User: The target is a Pit accessory protein from Euryarchaeota. What is its binding site like?

Target sequence: MRIRDLILPEDRVFFTLFVEMADNISEAATTLNEITHELPGGTEKAHRVRQIEHHGDEITRKVFEHLDESLITPLEPEEIARLAPVLDDVLDRLDWVTHQLCNYGIPETNDVLKEYSYLILLASAEISLATKNLAALTQPEEVRSHVTEISRLYNLSTELLSRAILELFKTKDLLMIIKLKDIYEGMAKVMEKCNDVGHALGDIAKAHA

Starting minibinder: NPGLTPGERARNARIQAAAKKDVMDAVAEWMYYKDKRDNTPEGDDKHAEYVRQVAETRQDFGDALIGLLVALAL

In silico complex, binder last:
Amino acid sequence: MRIRDLILPEDRVFFTLFVEMADNISEAATTLNEITHELPGGTEKAHRVRQIEHHGDEITRKVFEHLDESLITPLEPEEIARLAPVLDDVLDRLDWVTHQLCNYGIPETNDVLKEYSYLILLASAEISLATKNLAALTQPEEVRSHVTEISRLYNLSTELLSRAILELFKTKDLLMIIKLKDIYEGMAKVMEKCNDVGHALGDIAKAHA
Amino acid sequence: NPGLTPGERARNARIQAAAKKDVMDAVAEWMYYKDKRDNTPEGDDKHAEYVRQVAETRQDFGDALIGLLVALAL
Repeated sequence: MRIRDLILPEDRVFFTLFVEMADNISEAATTLNEITHELPGGTEKAHRVRQIEHHGDEITRKVFEHLDESLITPLEPEEIARLAPVLDDVLDRLDWVTHQLCNYGIPETNDVLKEYSYLILLASAEISLATKNLAALTQPEEVRSHVTEISRLYNLSTELLSRAILELFKTKDLLMIIKLKDIYEGMAKVMEKCNDVGHALGDIAKAHA
Repeated sequence: NPGLTPGERARNARIQAAAKKDVMDAVAEWMYYKDKRDNTPEGDDKHAEYVRQVAETRQDFGDALIGLLVALAL
């Protein structure tokens, strides 16, 4: 039995909204990557990420409005209700990181910021692909492949964080250590939320294979 | 549920409706404080309070979702 045979018009609205969220996450991640290549600066782009986060809040509200209106769904209401907030959490954490990068006045970029933002960008692309494959009713194994890649990227990011913190403590500027450590841990939180999205997407794909 | 009386089914439906309302109220509060945080300058005394409220209401929303799951199992 194909997942398409179970999808009702109400479920297509949810998948449309989820794809919009995934696209917002990719746009925010792209913007963060750009900021890390042009420090000092990036206030304009941080403002753009804030606007993307505001749009994400509206999408999240729409998901719950539709969930409140639905009486019967072939998808588990719990699966829908779990995915929407973790997608929003990714955007919220991206907004925080871009804002703090600019607010802390980081005077120049570094390889850690660039590498972390690139891992986030890659994870966001995998989220977008997994979400679109799920919404387009393609094979569940493609969704699981993207989810596996998100987990691999998350594991790479935890190793990067460990190395970055060790290297940071070899420096002498205590204020900069505090600022960069906070930012690196914020980027790690983005990856953690991406991994949570991967788990939620994988669980939906598995339940509907 | 074949093991439930009509009265028990009516009660469960009311519990489920209340749980749905709780989720919608929690989402509204969560989104309200995100908007407040995002529209308050970081130097404003209230910004830190809105950040705390976002975390609290996000937790309250998660709790409301658990309540909905339990109610739907009835």

Expert: The site is a largely helical surface, with an acidic patch including E53, D57, D88, D89 and D92 beside a nonpolar region around F64, A81 and P85. Two binder helices lie against it. All structures and binding effects here are computed, and would take experiments to confirm.

User: Call the best design so far the baseline, and apply each round's binder mutations to it. Is the R37P and L65Y variant going to bind worse?

Expert: Yes, far worse, by prediction. In the baseline, R37 on the first helix forms salt bridges with target E53 and D92, while L65 on the second rests on target A81. The variant cannot be placed reliably. Proline removes a charge and may disrupt the helix, but tyrosine's bulk could also matter.

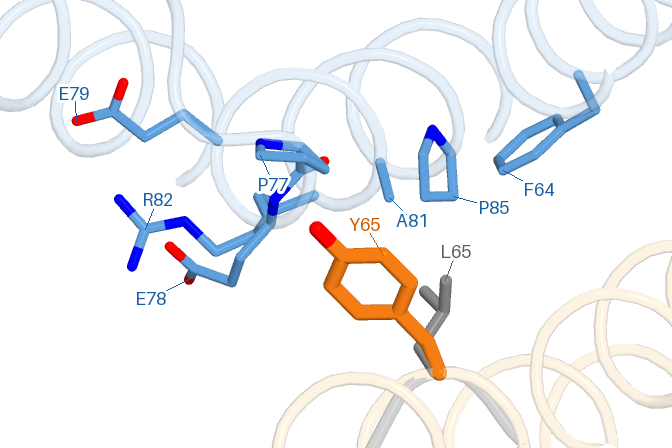
L65Y overlaid on the earlier pose near target A81 and R82, with the old side chain gray, the new one orange and target residues blue. In every panel, a dashed line is a polar contact in that particular model; the description keeps to bonds found in a majority of the models.

User: Tighter or looser binding after R37F and R58Y?

Expert: Much looser, in the model, with no dependable placement. Both arginines pair with acidic residues, R58 reaching from the second helix to target D89. Aromatic rings probably cannot replace that attraction, though neither mutation is isolated.

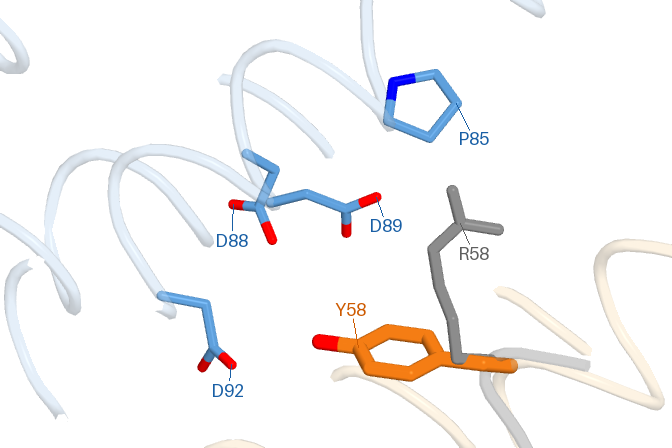
R58Y overlaid on the earlier pose, near target D88, D89 and D92.

User: Assume M31S is introduced. Is binding predicted to drop?

Expert: Yes, it is predicted to drop sharply. M31 on the first helix lies across target D57, T60 and R61. The variant's position is uncertain, but serine is probably too short to cover that surface.

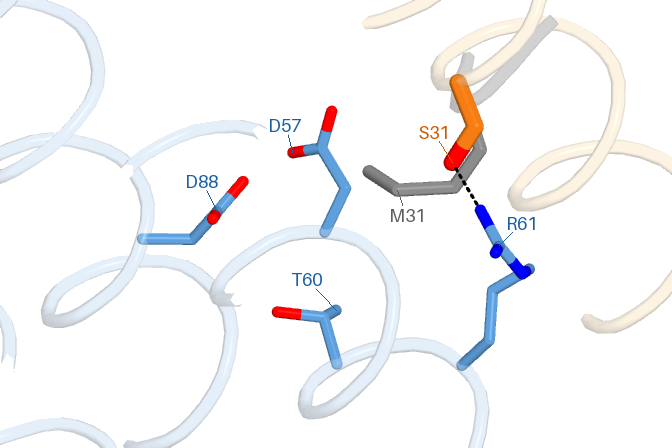
M31S beside target D57, T60 and R61.

User: Is the W30F variant going to bind worse?

Expert: No, it is expected to bind about equally. W30 on the first helix sits against target P85 and D88, whereas phenylalanine only grazes D88. A smaller aromatic ring seems tolerable, but the baseline keeps tryptophan.

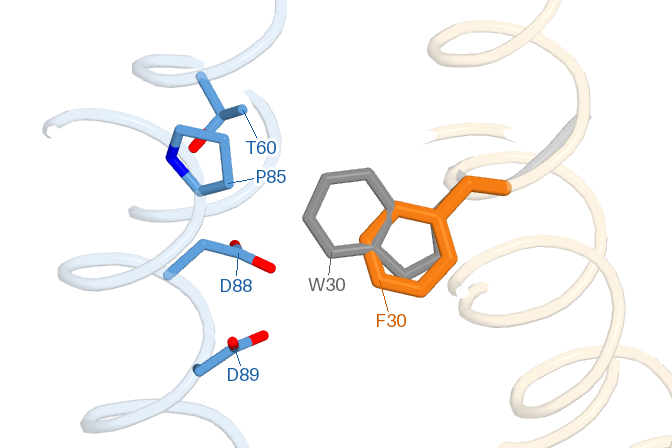
W30F beside target P85 and D88.

User: Tighter or looser after R37F and D38L?

Expert: Far looser, by prediction, with no trustworthy bound arrangement. Binder D38 hydrogen-bonds with target H54 but sits near target acids. Leucine would remove both that bond and the repulsion. R37F again removes salt bridges, so either mutation could be responsible.

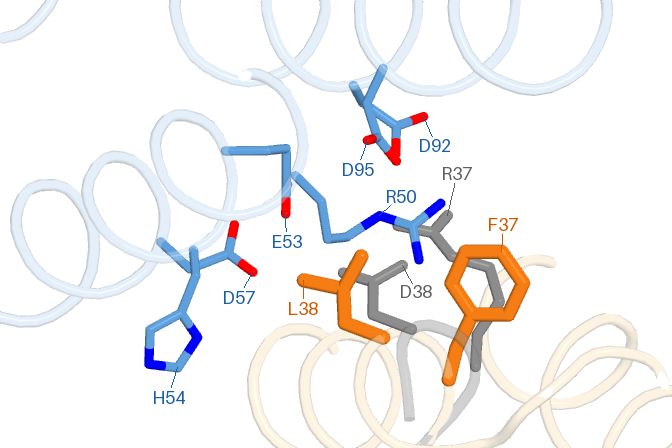
R37F and D38L near target E53, H54 and D92.

User: Suppose L68W is introduced. Does predicted binding drop?

Expert: No, it is predicted to rise greatly. L68 on the second helix has no lasting target contact, while tryptophan reaches target P77 and E78. Binder M24 also gains contact with target L67. The broad ring plausibly buries surface that leucine cannot reach. L68W joins the baseline.

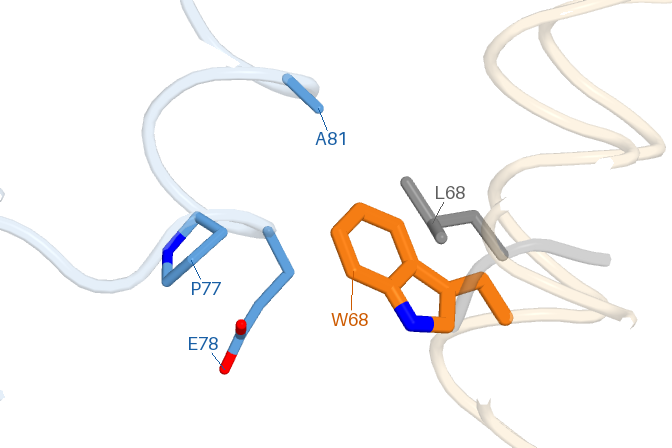
L68W beside target P77, E78 and A81.

User: Is the V27I and M31W variant going to bind worse?

Expert: Yes, worse, in the model. Binder position 27 still touches target F64, and W31 adds target D57 to methionine's current contacts with T60 and R61. However, binder R37 loses its bridge to target E53, and binder M24 and K34 lose some packing. The extra bulk may unsettle the first helix.

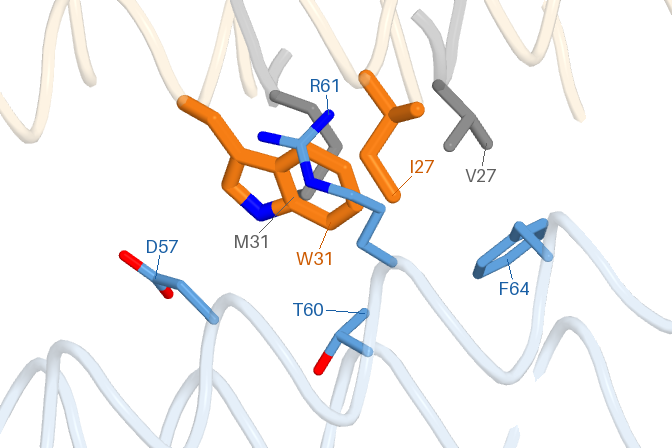
V27I and M31W near target D57, T60, R61 and F64.

User: Tighter or looser after F61L and I66D?

Expert: Much tighter, by prediction. On the second helix, L61 keeps phenylalanine's contact with target P85 but gives up F64. I66 has no steady partner, whereas D66 forms a salt bridge with target R82. That pairing may explain the gain, but the credit cannot be divided. Both mutations carry forward.

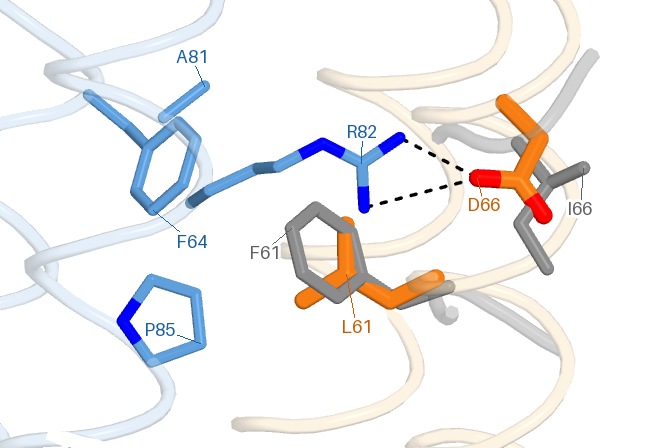
F61L and I66D near target F64, R82 and P85.

User: Assume K34Y is introduced. Is binding predicted to drop?

Expert: Yes, a steep drop is predicted. K34 on the first helix bridges to target E53, D57, D88 and D92. The variant has no reliable placement, probably because neutral tyrosine cannot balance this cluster of negative charge.

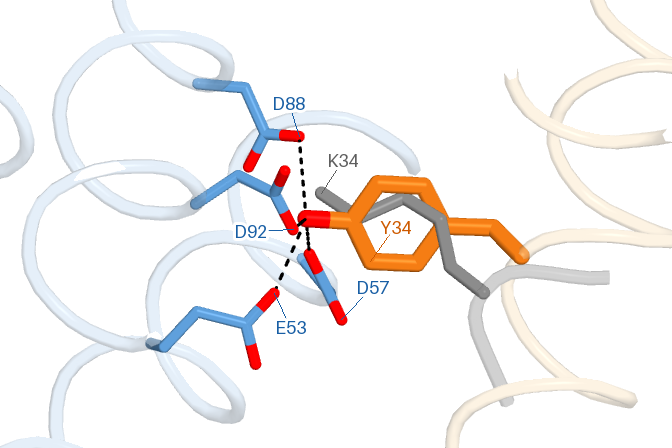
K34Y among target E53, D57, D88 and D92.

User: Is the R58E variant going to bind worse?

Expert: Yes, computed binding is far worse. A salt bridge with target D89 gives way to neighboring negative charges, and binder W68 loses a contact with target A81. Charge repulsion is the likely cause.

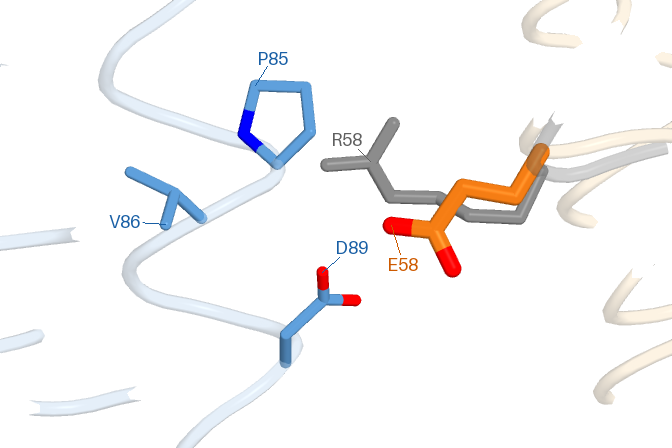
R58E beside target P85, V86 and D89.

User: Tighter or looser after L65I and L69H?

Expert: Tighter, in the model. Like leucine, I65 lies against target A81 and R82, though a backbone hydrogen bond with R82 disappears. One turn along, H69 keeps leucine's contact with target E78 and adds a hydrogen bond. A polar ring may suit that acidic partner better, though its effect is not isolated. Both enter the baseline.

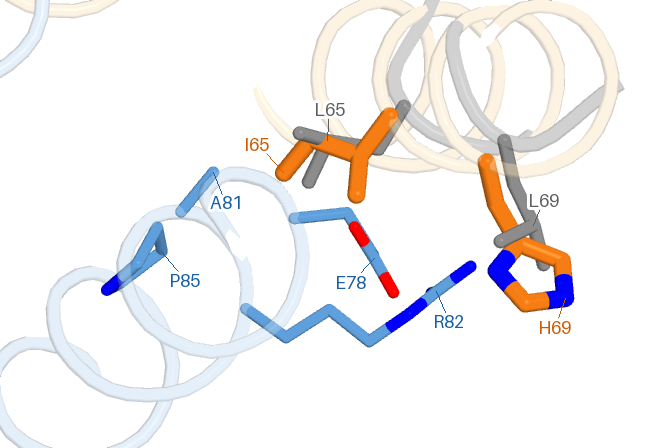
L65I and L69H near target E78, A81 and R82.

User: Suppose V27A is introduced. Does predicted binding drop?

Expert: No, it is predicted to stay level. Alanine still touches target F64. Binder K20, V23 and M31 lose contacts while binder L61 and W68 gain some, so the changes may offset one another. The baseline keeps valine.

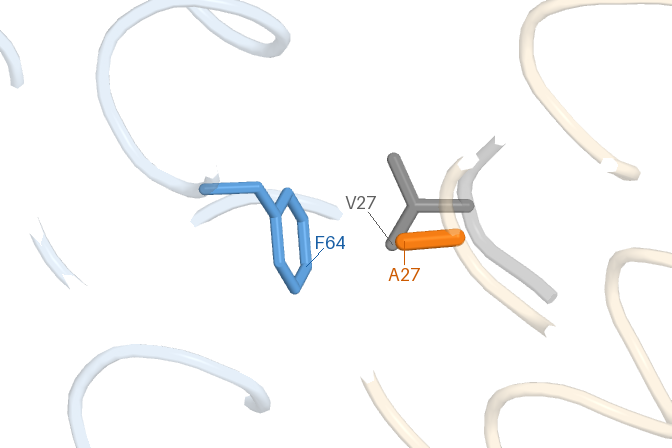
V27A beside target F64.

User: Is the K20Y and W68D variant going to bind worse?

Expert: Yes, it is expected to bind worse. On the first helix, Y20 trades lysine's salt bridge and hydrogen bond with target D68 for packing against target L67 and P77. Aspartate at binder position 68 loses tryptophan's contacts with target L67, P77 and A81. Either loss could contribute.

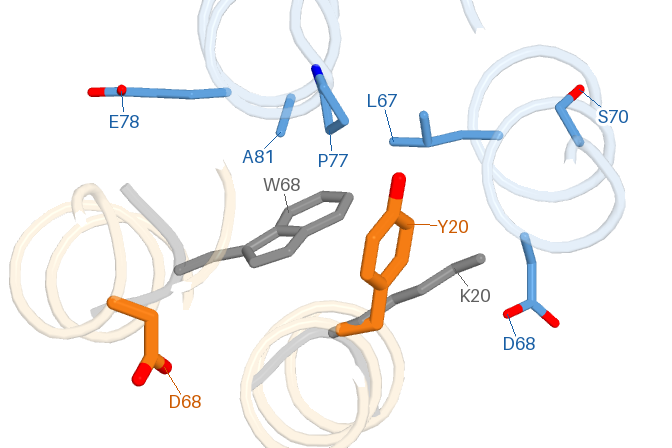
K20Y and W68D near target L67, D68, P77 and A81.

User: Tighter or looser after T57S?

Expert: Neither, really, by prediction. This second-helix position makes no steady target contact with either side chain, which probably explains the indifference. Threonine stays.

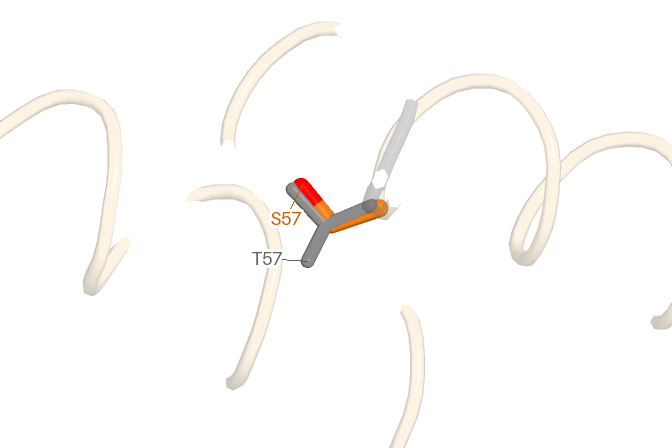
T57S, with no target residue close enough to draw.

User: Assume W30M and I65M are introduced. Is binding predicted to drop?

Expert: Yes, it is predicted to drop a long way. Baseline W30 touches target T60, P85 and D88, while M30 holds no stable contact. M65 retains target A81 and R82, but binder K20 loses its hold on target D68. The missing ring is a plausible cause, though I65M may contribute.

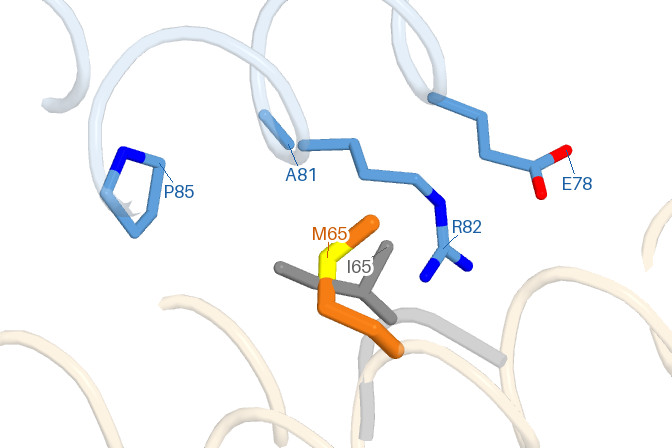
I65M beside target A81 and R82.

User: Is the W30V and M31N variant going to bind worse?

Expert: Yes, far worse, in the model. The binder shifts: V30 meets target E78 and N31 only brushes it, both leaving their former partners around target T60. Binder V23 and M24 also leave target F64. Together, the larger side chains probably help seat the first helix.

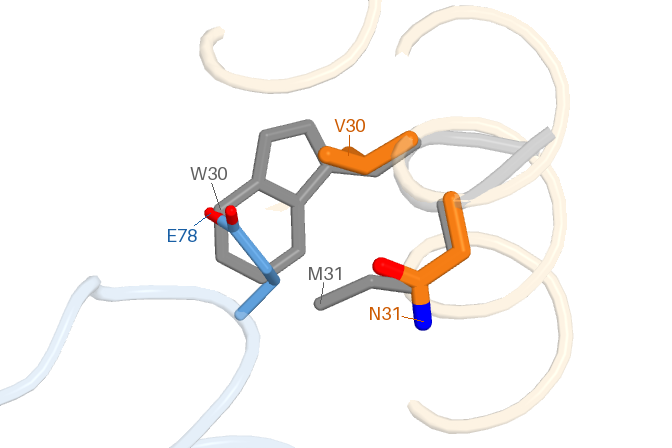
W30V and M31N near target E78, with the old binder overlaid on the new pose.

User: Tighter or looser after K20M and W30N?

Expert: Much looser, by prediction. M20 touches target L67 and D68 but lacks lysine's salt bridge, and N30 keeps none of tryptophan's packing. This fits a need for an aromatic ring at binder position 30, although every nonaromatic replacement comes with another mutation.

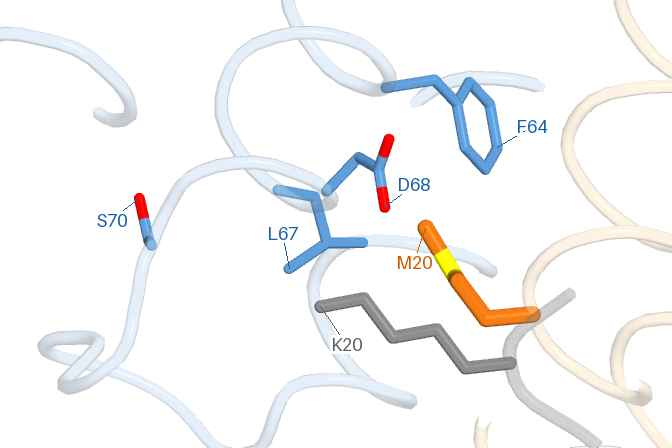
K20M beside target L67 and D68.

User: Which design comes out best overall?

Expert: The one carrying F61L, L65I, I66D, L68W and L69H. It is predicted to bind far better than the start, and its interface is modelled with confidence.

Its sequence: NPGLTPGERARNARIQAAAKKDVMDAVAEWMYYKDKRDNTPEGDDKHAEYVRQVAETRQDLGDAIDGWHVALAL

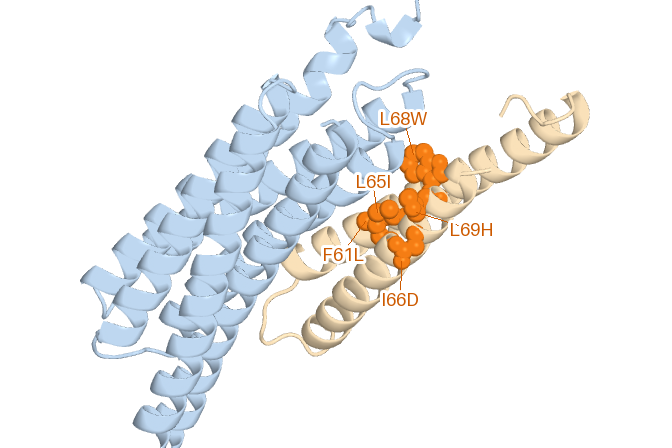
The final complex, with the target pale blue, the binder pale orange and side chains that differ from the start as orange spheres.

User: What does this target want from a binder?

Expert: The predictions favor positive side chains facing the acidic patch, most clearly at binder positions 34 and 58, and probably at 37, which changes only in paired mutations. On the first helix, they favor methionine at 31, an aromatic ring at 30 and nonpolar residues against target F64, with alanine sufficient at 27.

On the second helix, they favor tryptophan at 68 against target P77. Binder D66 and H69 supply polar partners for target R82 and E78, supported only in combination with L61 and I65, respectively.

The predictions argue against removing or reversing those positive charges, shrinking binder positions 30 and 31 to small side chains, or enlarging 27 and 31 together.